# Mutating a minibinder against Solimonas flavodoxin

The target was flavodoxin from Solimonas.

Target sequence: MKKQLVVFYSRTGATRRLAHRLAERLDADVEEIFELHPRRGILRCVFDALSGHEPDIAAPLFKASDYERVIVGSPVWAGRVASPVRSYLVAYSETFREVSFFCTCYRHGFSAFADMASLCDRLPRATLMVLASATDVGASVALDGFVRQLASARR

Starting binder: MRVTLEEFREYLERYMEMRRNGASEEELEALLEELFRIIFGPEGDEYSDEEKLRAVNEIAEEAENF

This is the structural model for those sequences.
Amino acid sequence: MKKQLVVFYSRTGATRRLAHRLAERLDADVEEIFELHPRRGILRCVFDALSGHEPDIAAPLFKASDYERVIVGSPVWAGRVASPVRSYLVAYSETFREVSFFCTCYRHGFSAFADMASLCDRLPRATLMVLASATDVGASVALDGFVRQLASARR
Amino acid sequence: MRVTLEEFREYLERYMEMRRNGASEEELEALLEELFRIIFGPEGDEYSDEEKLRAVNEIAEEAENF
Repeated sequence: MKKQLVVFYSRTGATRRLAHRLAERLDADVEEIFELHPRRGILRCVFDALSGHEPDIAAPLFKASDYERVIVGSPVWAGRVASPVRSYLVAYSETFREVSFFCTCYRHGFSAFADMASLCDRLPRATLMVLASATDVGASVALDGFVRQLASARR
Repeated sequence: MRVTLEEFREYLERYMEMRRNGASEEELEALLEELFRIIFGPEGDEYSDEEKLRAVNEIAEEAENF
């Protein structure tokens, strides 16, 4: 049984950078979600997130059921989870043992965690929201807090 | 930013209706290109994806709160 998998989607790189920094701290495997039709414009991405669209995604390289903990990362678009992350959670979250979430946002994005929790039908062990504009220092402090939350005994 | 919150919501409603009615990808993209030009103007292609996403997310978040 492998310990930790970080799964994420990123369009502009902000979520990707955070995901890799988190995976380094946790010594986790990393899976990036890829859409089969990646040439959508930014308005399409936002409108699809608002409408709950589930795009086709590439088959994952890692099997989530092999991991004790899955940590799912998404950008927040219009307060909602990004559509490719929605597709991943619909397809694979039933086999998760423990789940946690992280998001990058431009202003606010608290509906995204509710979206993700609903799609997983379970509460996350930990959540992290980071502004896409956060400094490297600010992001590191936030990641340290998240790692502590993941490590804390909660039964 | 040249779009009103009401205009933005009207485009979203049209988009969602078009999807429900089985509109083609070309029809959906045509609608969104129209909105793109309203928001960003004729020089919109000069903006980065990050700049465009930031602007659209600000509009959408304001529309949700308005």

All structures and binding effects here were computed, and none was measured.

## L32Y/D49L

We began with the binder's Leu32, which rested against target Leu43, Arg44 and Phe47, and its Asp49, which formed a salt bridge with target Arg11 and touched Ile42. L32Y/D49L was predicted to destabilize the complex severely. No reliable binding pose emerged, so we kept the starting binder as the parent sequence. A bulky tyrosine may have crowded the interface, or the lost charge may have mattered.

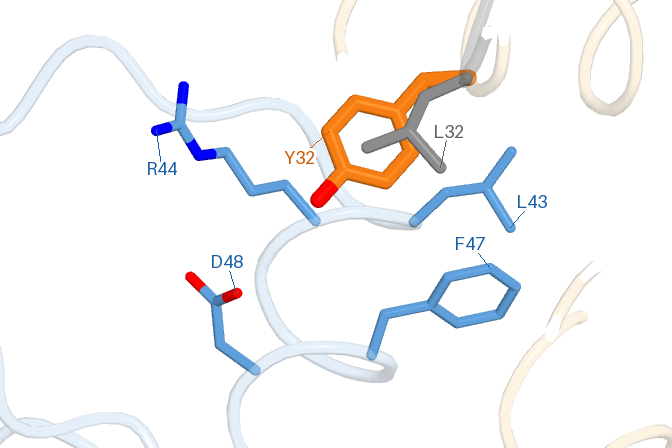
L32Y beside target Leu43, Arg44, Phe47 and Asp48, with the old side chain gray, the new one orange and target residues blue. Here and below, any dashes link polar atoms that lie close in one sampled model; the text follows the consensus of the predictions, so the two can differ.

## L12Y/M16V

In the binder's first helix, Leu12 touched target Phe47 and Leu50, and Met16 touched Ser51. Applied to this binder, L12Y/M16V yielded tighter predicted binding and became the parent sequence. Tyr12 kept the leucine's partners, reached Ser51 and hydrogen-bonded to the backbone of Leu50 and Ser51, while Val16 only grazed Ser51. A ring with a polar tip plausibly suited this site, although neither mutation was tested alone.

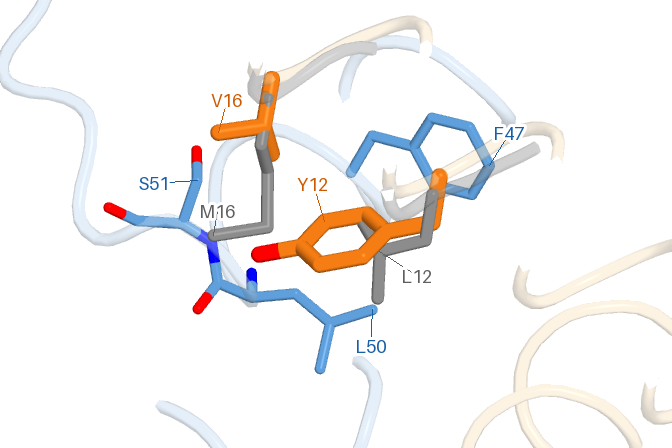
L12Y/M16V with target Phe47, Leu50 and Ser51.

## Y15L/L32H

Binder Tyr15 hydrogen-bonded to target Arg44 and Asp48 and leaned on Phe47, a partner it shared with Leu32. Variant Y15L/L32H showed a large predicted loss in affinity and was dropped. It could not be placed with confidence. Leucine lacks tyrosine's hydroxyl, and histidine is a polar substitute for leucine, so either could have been responsible.

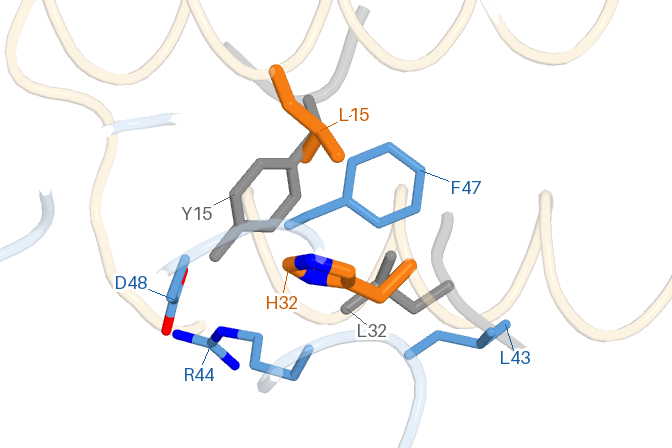
Y15L/L32H with target Leu43, Arg44, Phe47 and Asp48.

## Y12P/D49N

Next came the binder's Tyr12, bonded to the target backbone, and Asp49, paired with target Arg11. Had we adopted Y12P/D49N, the model expected a far weaker hold on the target. Again there was no trustworthy pose. Proline probably disturbed the first helix, and asparagine could not form the salt bridge.

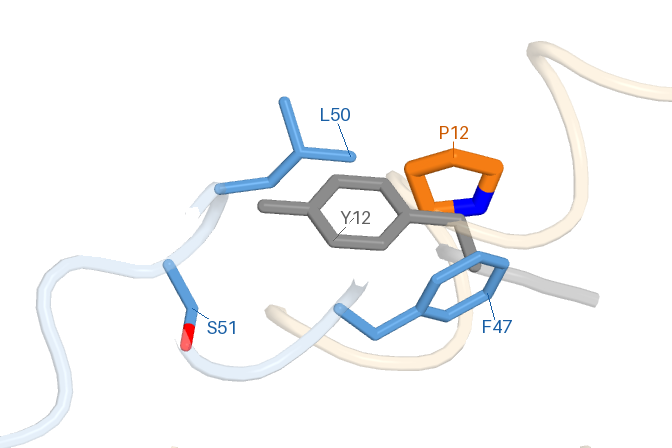
Y12P with target Phe47, Leu50 and Ser51.

## L53F/E61G

In the binder's third helix, Leu53 touched target Ile42, Trp77 and Tyr106, while Glu61 paired with Arg107 and touched Ala78 and Phe110. L53F/E61G left the predicted stability about unchanged, and the parent stayed. Phe53 added target Cys45, but Gly61 hardly reached Arg107. A gain may have offset a loss, or neither mattered much.

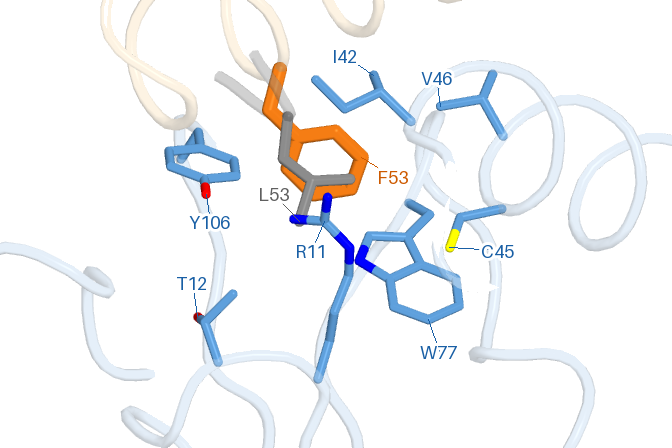
L53F with target Arg11, Thr12, Ile42, Cys45, Val46, Trp77 and Tyr106.

## Y12I/E61Q

This design replaced binder Tyr12, which bonded to target Leu50 and Ser51, and Glu61, the partner of target Arg107. Y12I/E61Q yielded a looser binder in the model and was set aside. Ile12 touched Phe47 and Leu50 without hydrogen bonds, and Gln61 traded its salt bridge for a bond to the backbone of target His108. Since the previous design tolerated losing Glu61, the tyrosine was the likelier cause.

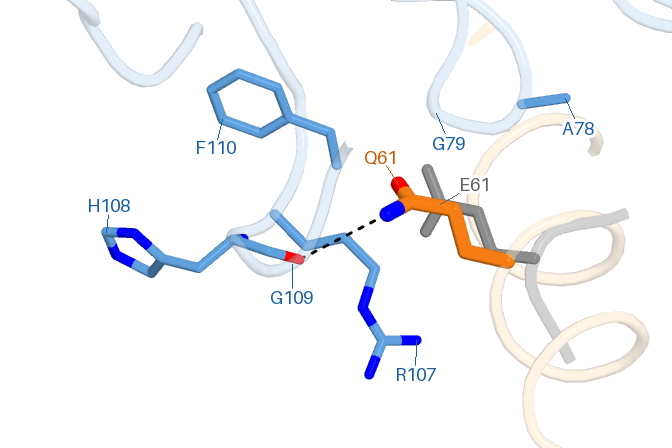
E61Q with target Ala78, Arg107, His108 and Phe110.

## F8M/R54K

Binder Phe8 lay against target Phe47, and binder Arg54 against target Tyr106. Variant F8M/R54K lost predicted affinity and was not kept. Both new residues retained those partners, so the contacts did not explain the loss. Perhaps flat side chains suited the target's rings better.

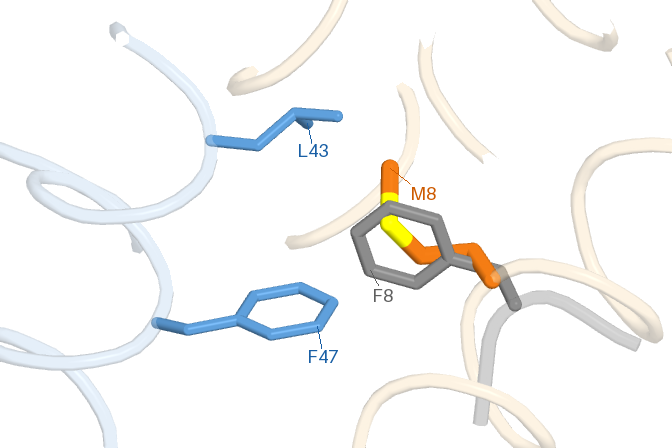
F8M with target Leu43 and Phe47.

## Y12Q/F36E

Here the binder's Tyr12, on target Phe47, Leu50 and Ser51, changed along with Phe36, which only brushed target Leu43. With Y12Q/F36E, the target was expected to be held more weakly, so the parent remained. Gln12 made neither backbone hydrogen bond, and Glu36 put a charge against hydrophobic Leu43. Both plausibly hurt, despite new bonds from binder Glu50 to target Thr12 and Tyr106.

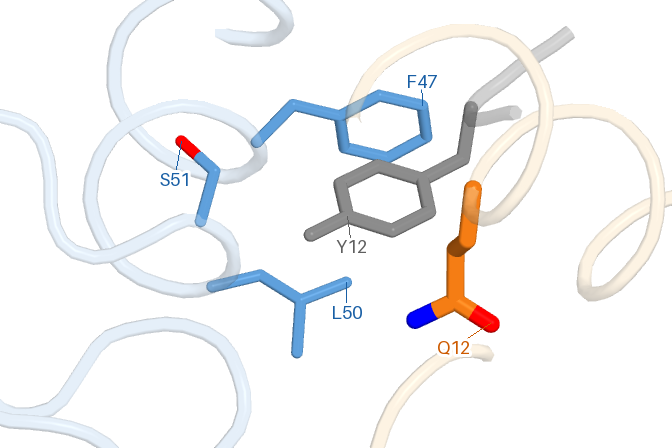
Y12Q with target Phe47, Leu50 and Ser51.

## E50A/E58W

Binder Glu50 touched target Thr12, and binder Glu58 touched target Arg107. E50A/E58W left the modelled complex about as stable as before and was not carried forward. Ala50 made little contact, Trp58 lay against Arg107, and binder Glu62 gained a salt bridge to that arginine. Neither original glutamate seemed essential.

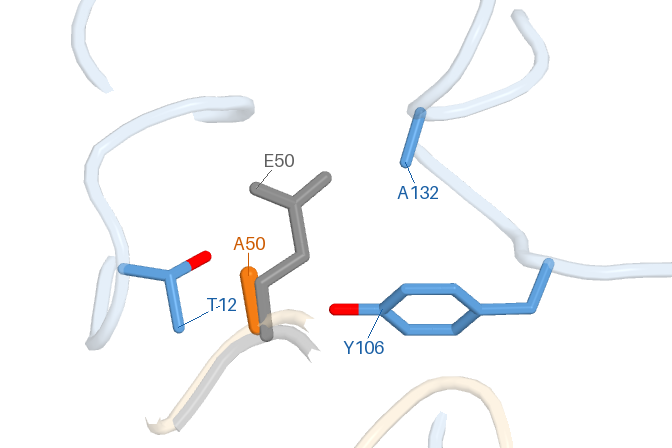
E50A with target Thr12, Tyr106 and Ala132.

## Y11M/E25I

Binder Tyr11 scarcely touched target Phe47, whereas Glu25, in the second helix, formed a salt bridge with target Arg44. Y11M/E25I gave looser predicted binding, and we passed over it. Met11 remained marginal, but Ile25 lost the bridge, and binder Tyr15 lost its hydrogen bond to Arg44. Thinning the polar network around that arginine was the likely cost.

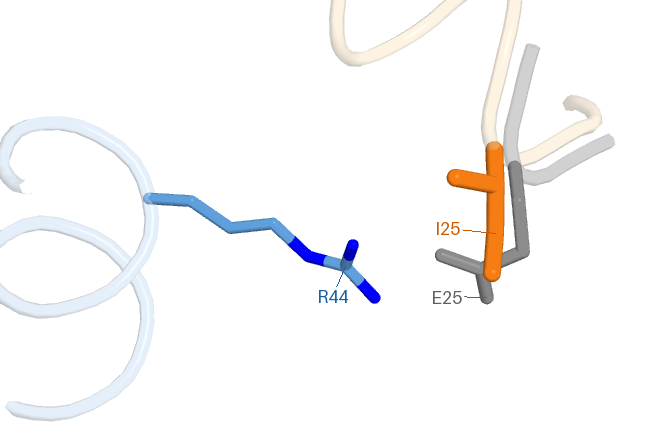
E25I with target Arg44.

## D49E/E64M

The binder's Asp49 paired with target Arg11 and touched Ile42, and its Glu64 sat against target Leu50. Variant D49E/E64M gained predicted affinity and became the parent sequence. Glu49 kept the salt bridge but left Ile42, and Met64 stayed on Leu50. Methionine probably suited that leucine better than a charge did, and the longer acid may have reached Arg11 more easily. We could not separate the two effects.

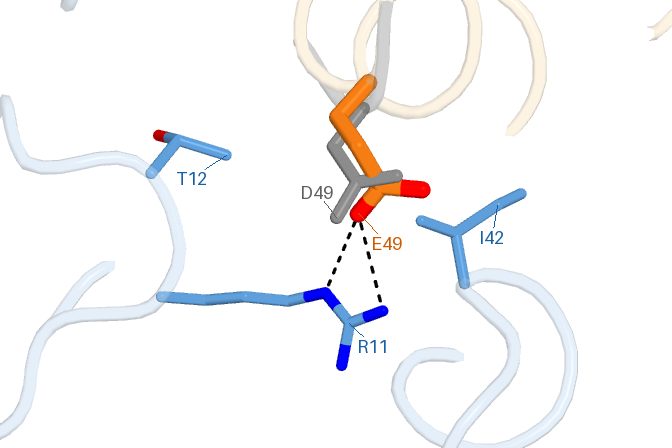
D49E with target Arg11, Thr12 and Ile42.

## E29D/L53F

Binder Glu29 paired with target Arg44, and Leu53 now touched target Ile42 and Tyr106. Had E29D/L53F been adopted, the predicted hold would have been about equally tight, so we kept the parent. Asp29 preserved the bridge, and Phe53 added target Arg11, Thr12, Cys45, Val46 and Trp77. Touching more residues brought no evident benefit.

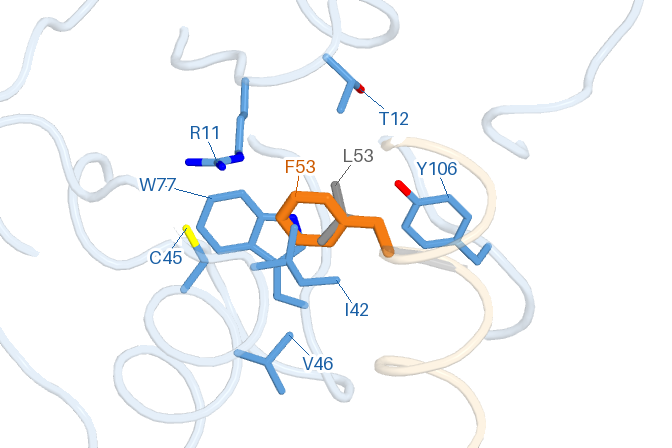
L53F with target Arg11, Thr12, Ile42, Cys45, Val46, Trp77 and Tyr106.

## L53F/N57D

Binder Leu53 shared target Tyr106 with Asn57, which also touched Trp77 and hydrogen-bonded to the backbone of Ala78. L53F/N57D left computed stability essentially unchanged and was not adopted. Phe53 again spread across more of the target, while Asp57 kept the backbone bond but lost both aromatic contacts. Position 53 appeared to accept either hydrophobic residue.

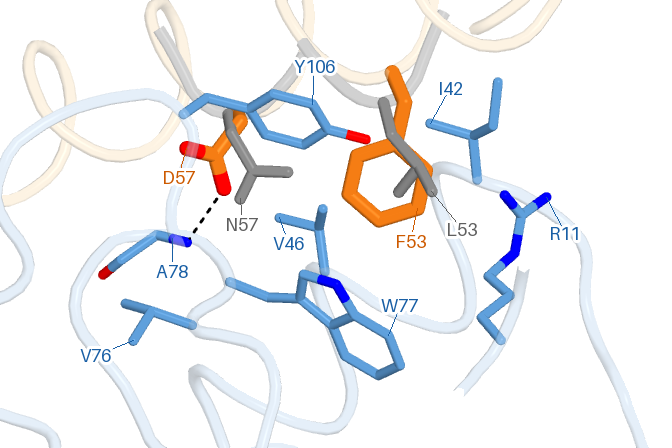
L53F/N57D with target Ile42, Val46, Trp77, Ala78 and Tyr106.

## Y12W/A60E

Binder Tyr12 bonded to the backbone of target Leu50 and Ser51, and little Ala60 sat against target Ala78. Y12W/A60E yielded a much looser binder in the model and was discarded. Trp12 kept the packing without the hydrogen bonds. Glu60 touched Leu50 and Ala78, while binder Asn57 lost target Trp77 and Glu61 lost Ala78. The larger, charged residue may have wedged the surfaces apart, compounding the lost bonds.

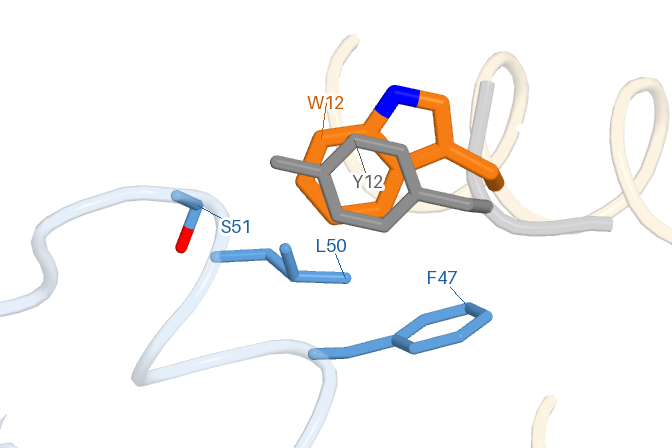
Y12W with target Phe47, Leu50 and Ser51.

## I39W/E50P

Both binder positions were peripheral, with Ile39 grazing target Leu43 and Glu50 grazing target Thr12 and Tyr106. Variant I39W/E50P showed a predicted drop in affinity, and the parent stood. Trp39 settled against Leu43 and Pro50 against Thr12, but binder Arg19 lost a hydrogen bond to target His53. Because alanine had been tolerated at 50, helix strain from proline or bulk from tryptophan seemed likelier than a need for glutamate.

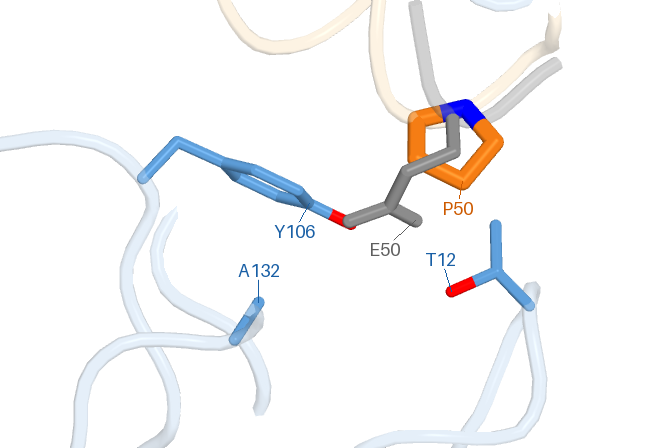
E50P with target Thr12, Tyr106 and Ala132.

## F8L/A60D

Binder Phe8 touched target Phe47, and binder Ala60 touched target Ala78. With F8L/A60D, the target was expected to be held far more weakly, so we rejected it. Leu8 still met Phe47, but Asp60 hardly touched Ala78, and binder Tyr12 lost its bond to target Leu50. Binder Asn57 and Glu61 lost the same contacts as with Glu60, suggesting that an acid fitted poorly here, though Leu8 may have contributed.

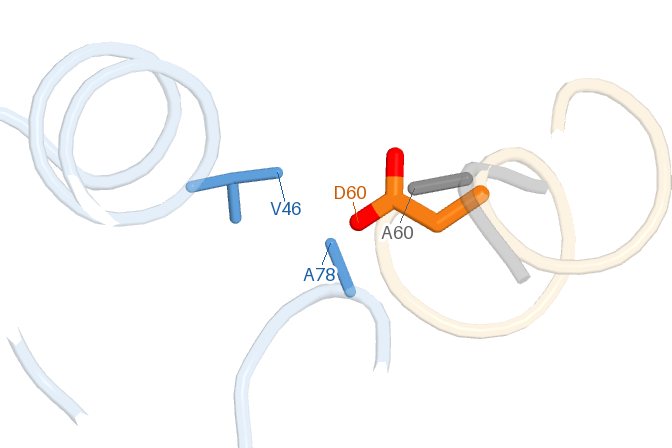
A60D with target Val46 and Ala78.

## L32K/E50I

Binder Leu32 nestled against target Leu43, Arg44 and Phe47, while Glu50 barely reached target Thr12 and Tyr106. L32K/E50I was predicted to destabilize the complex greatly and was dropped. No dependable pose was found. Lysine would have brought a positive charge to a hydrophobic patch beside Arg44. Every replacement of Leu32 had ended this way, pointing to that position, although each came with another mutation.

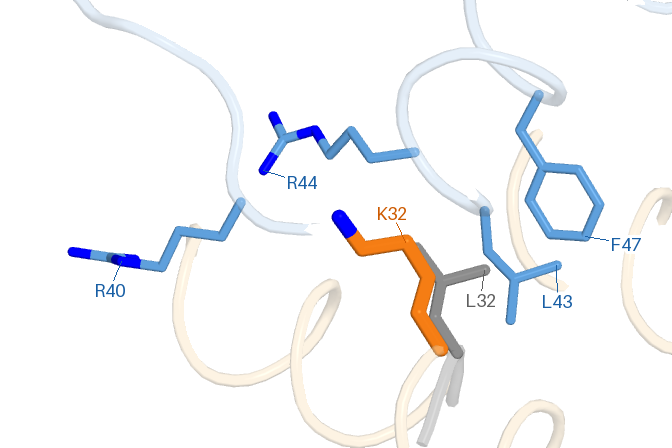
L32K with target Arg40, Leu43, Arg44 and Phe47.

## R19G/E62Q

Binder Arg19 paired with target Asp48 and hydrogen-bonded to His53, but lay near the like charge of Arg44. Binder Glu62 just brushed target Arg107. R19G/E62Q yielded predicted binding about equal to the parent's and was not adopted. Gly19 made no lasting contact, and Gln62 remained marginal. Relief of repulsion may have balanced the lost bonds.

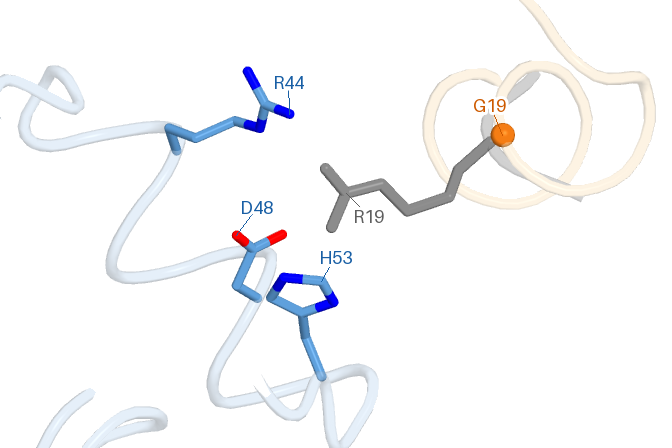
R19G with target Arg44, Asp48 and His53.

## What the predictions favor

The best design carried L12Y/M16V/D49E/E64M. Its predicted binding was far better than the starting binder's, with a confidently modelled interface.

Final binder: MRVTLEEFREYYERYVEMRRNGASEEELEALLEELFRIIFGPEGDEYSEEEKLRAVNEIAEEAMNF

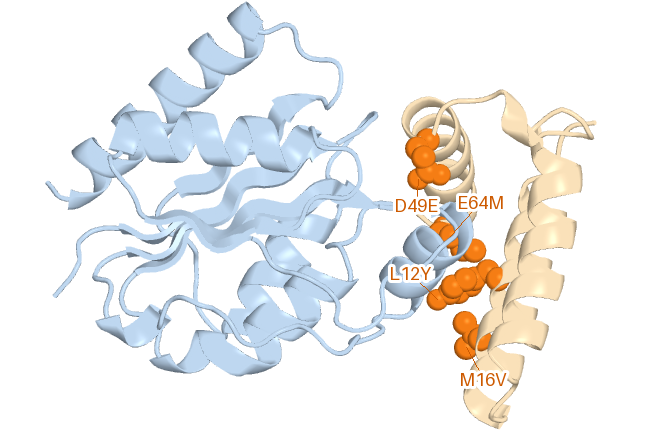
The final complex, with the target pale blue, the binder pale orange and side chains that differ from the start as orange spheres.

Although mutations always came in pairs, the predictions favored hydrophobic cover for the target helix bearing Ile42, Leu43, Val46, Phe47 and Leu50. The binder supplied it through Phe8, Leu32, Leu35, Val56 and Met64, with leucine or phenylalanine at 53. At binder position 12 they favored tyrosine, the only residue tried that also bonded to the target backbone there.

Around that core, they favored acids at binder positions 25 and 29 and Tyr15 facing target Arg44, and glutamate at 49 facing Arg11. Against target Ala78, they favored a small Ala60, with position 57 bonding to the backbone. Binder positions 19, 58, 61 and 62 looked more forgiving.

The predictions argued against bulky or polar replacements for Leu32, acids at 60 and prolines within the binder's helices. Extra contacts alone did not guarantee a predicted gain.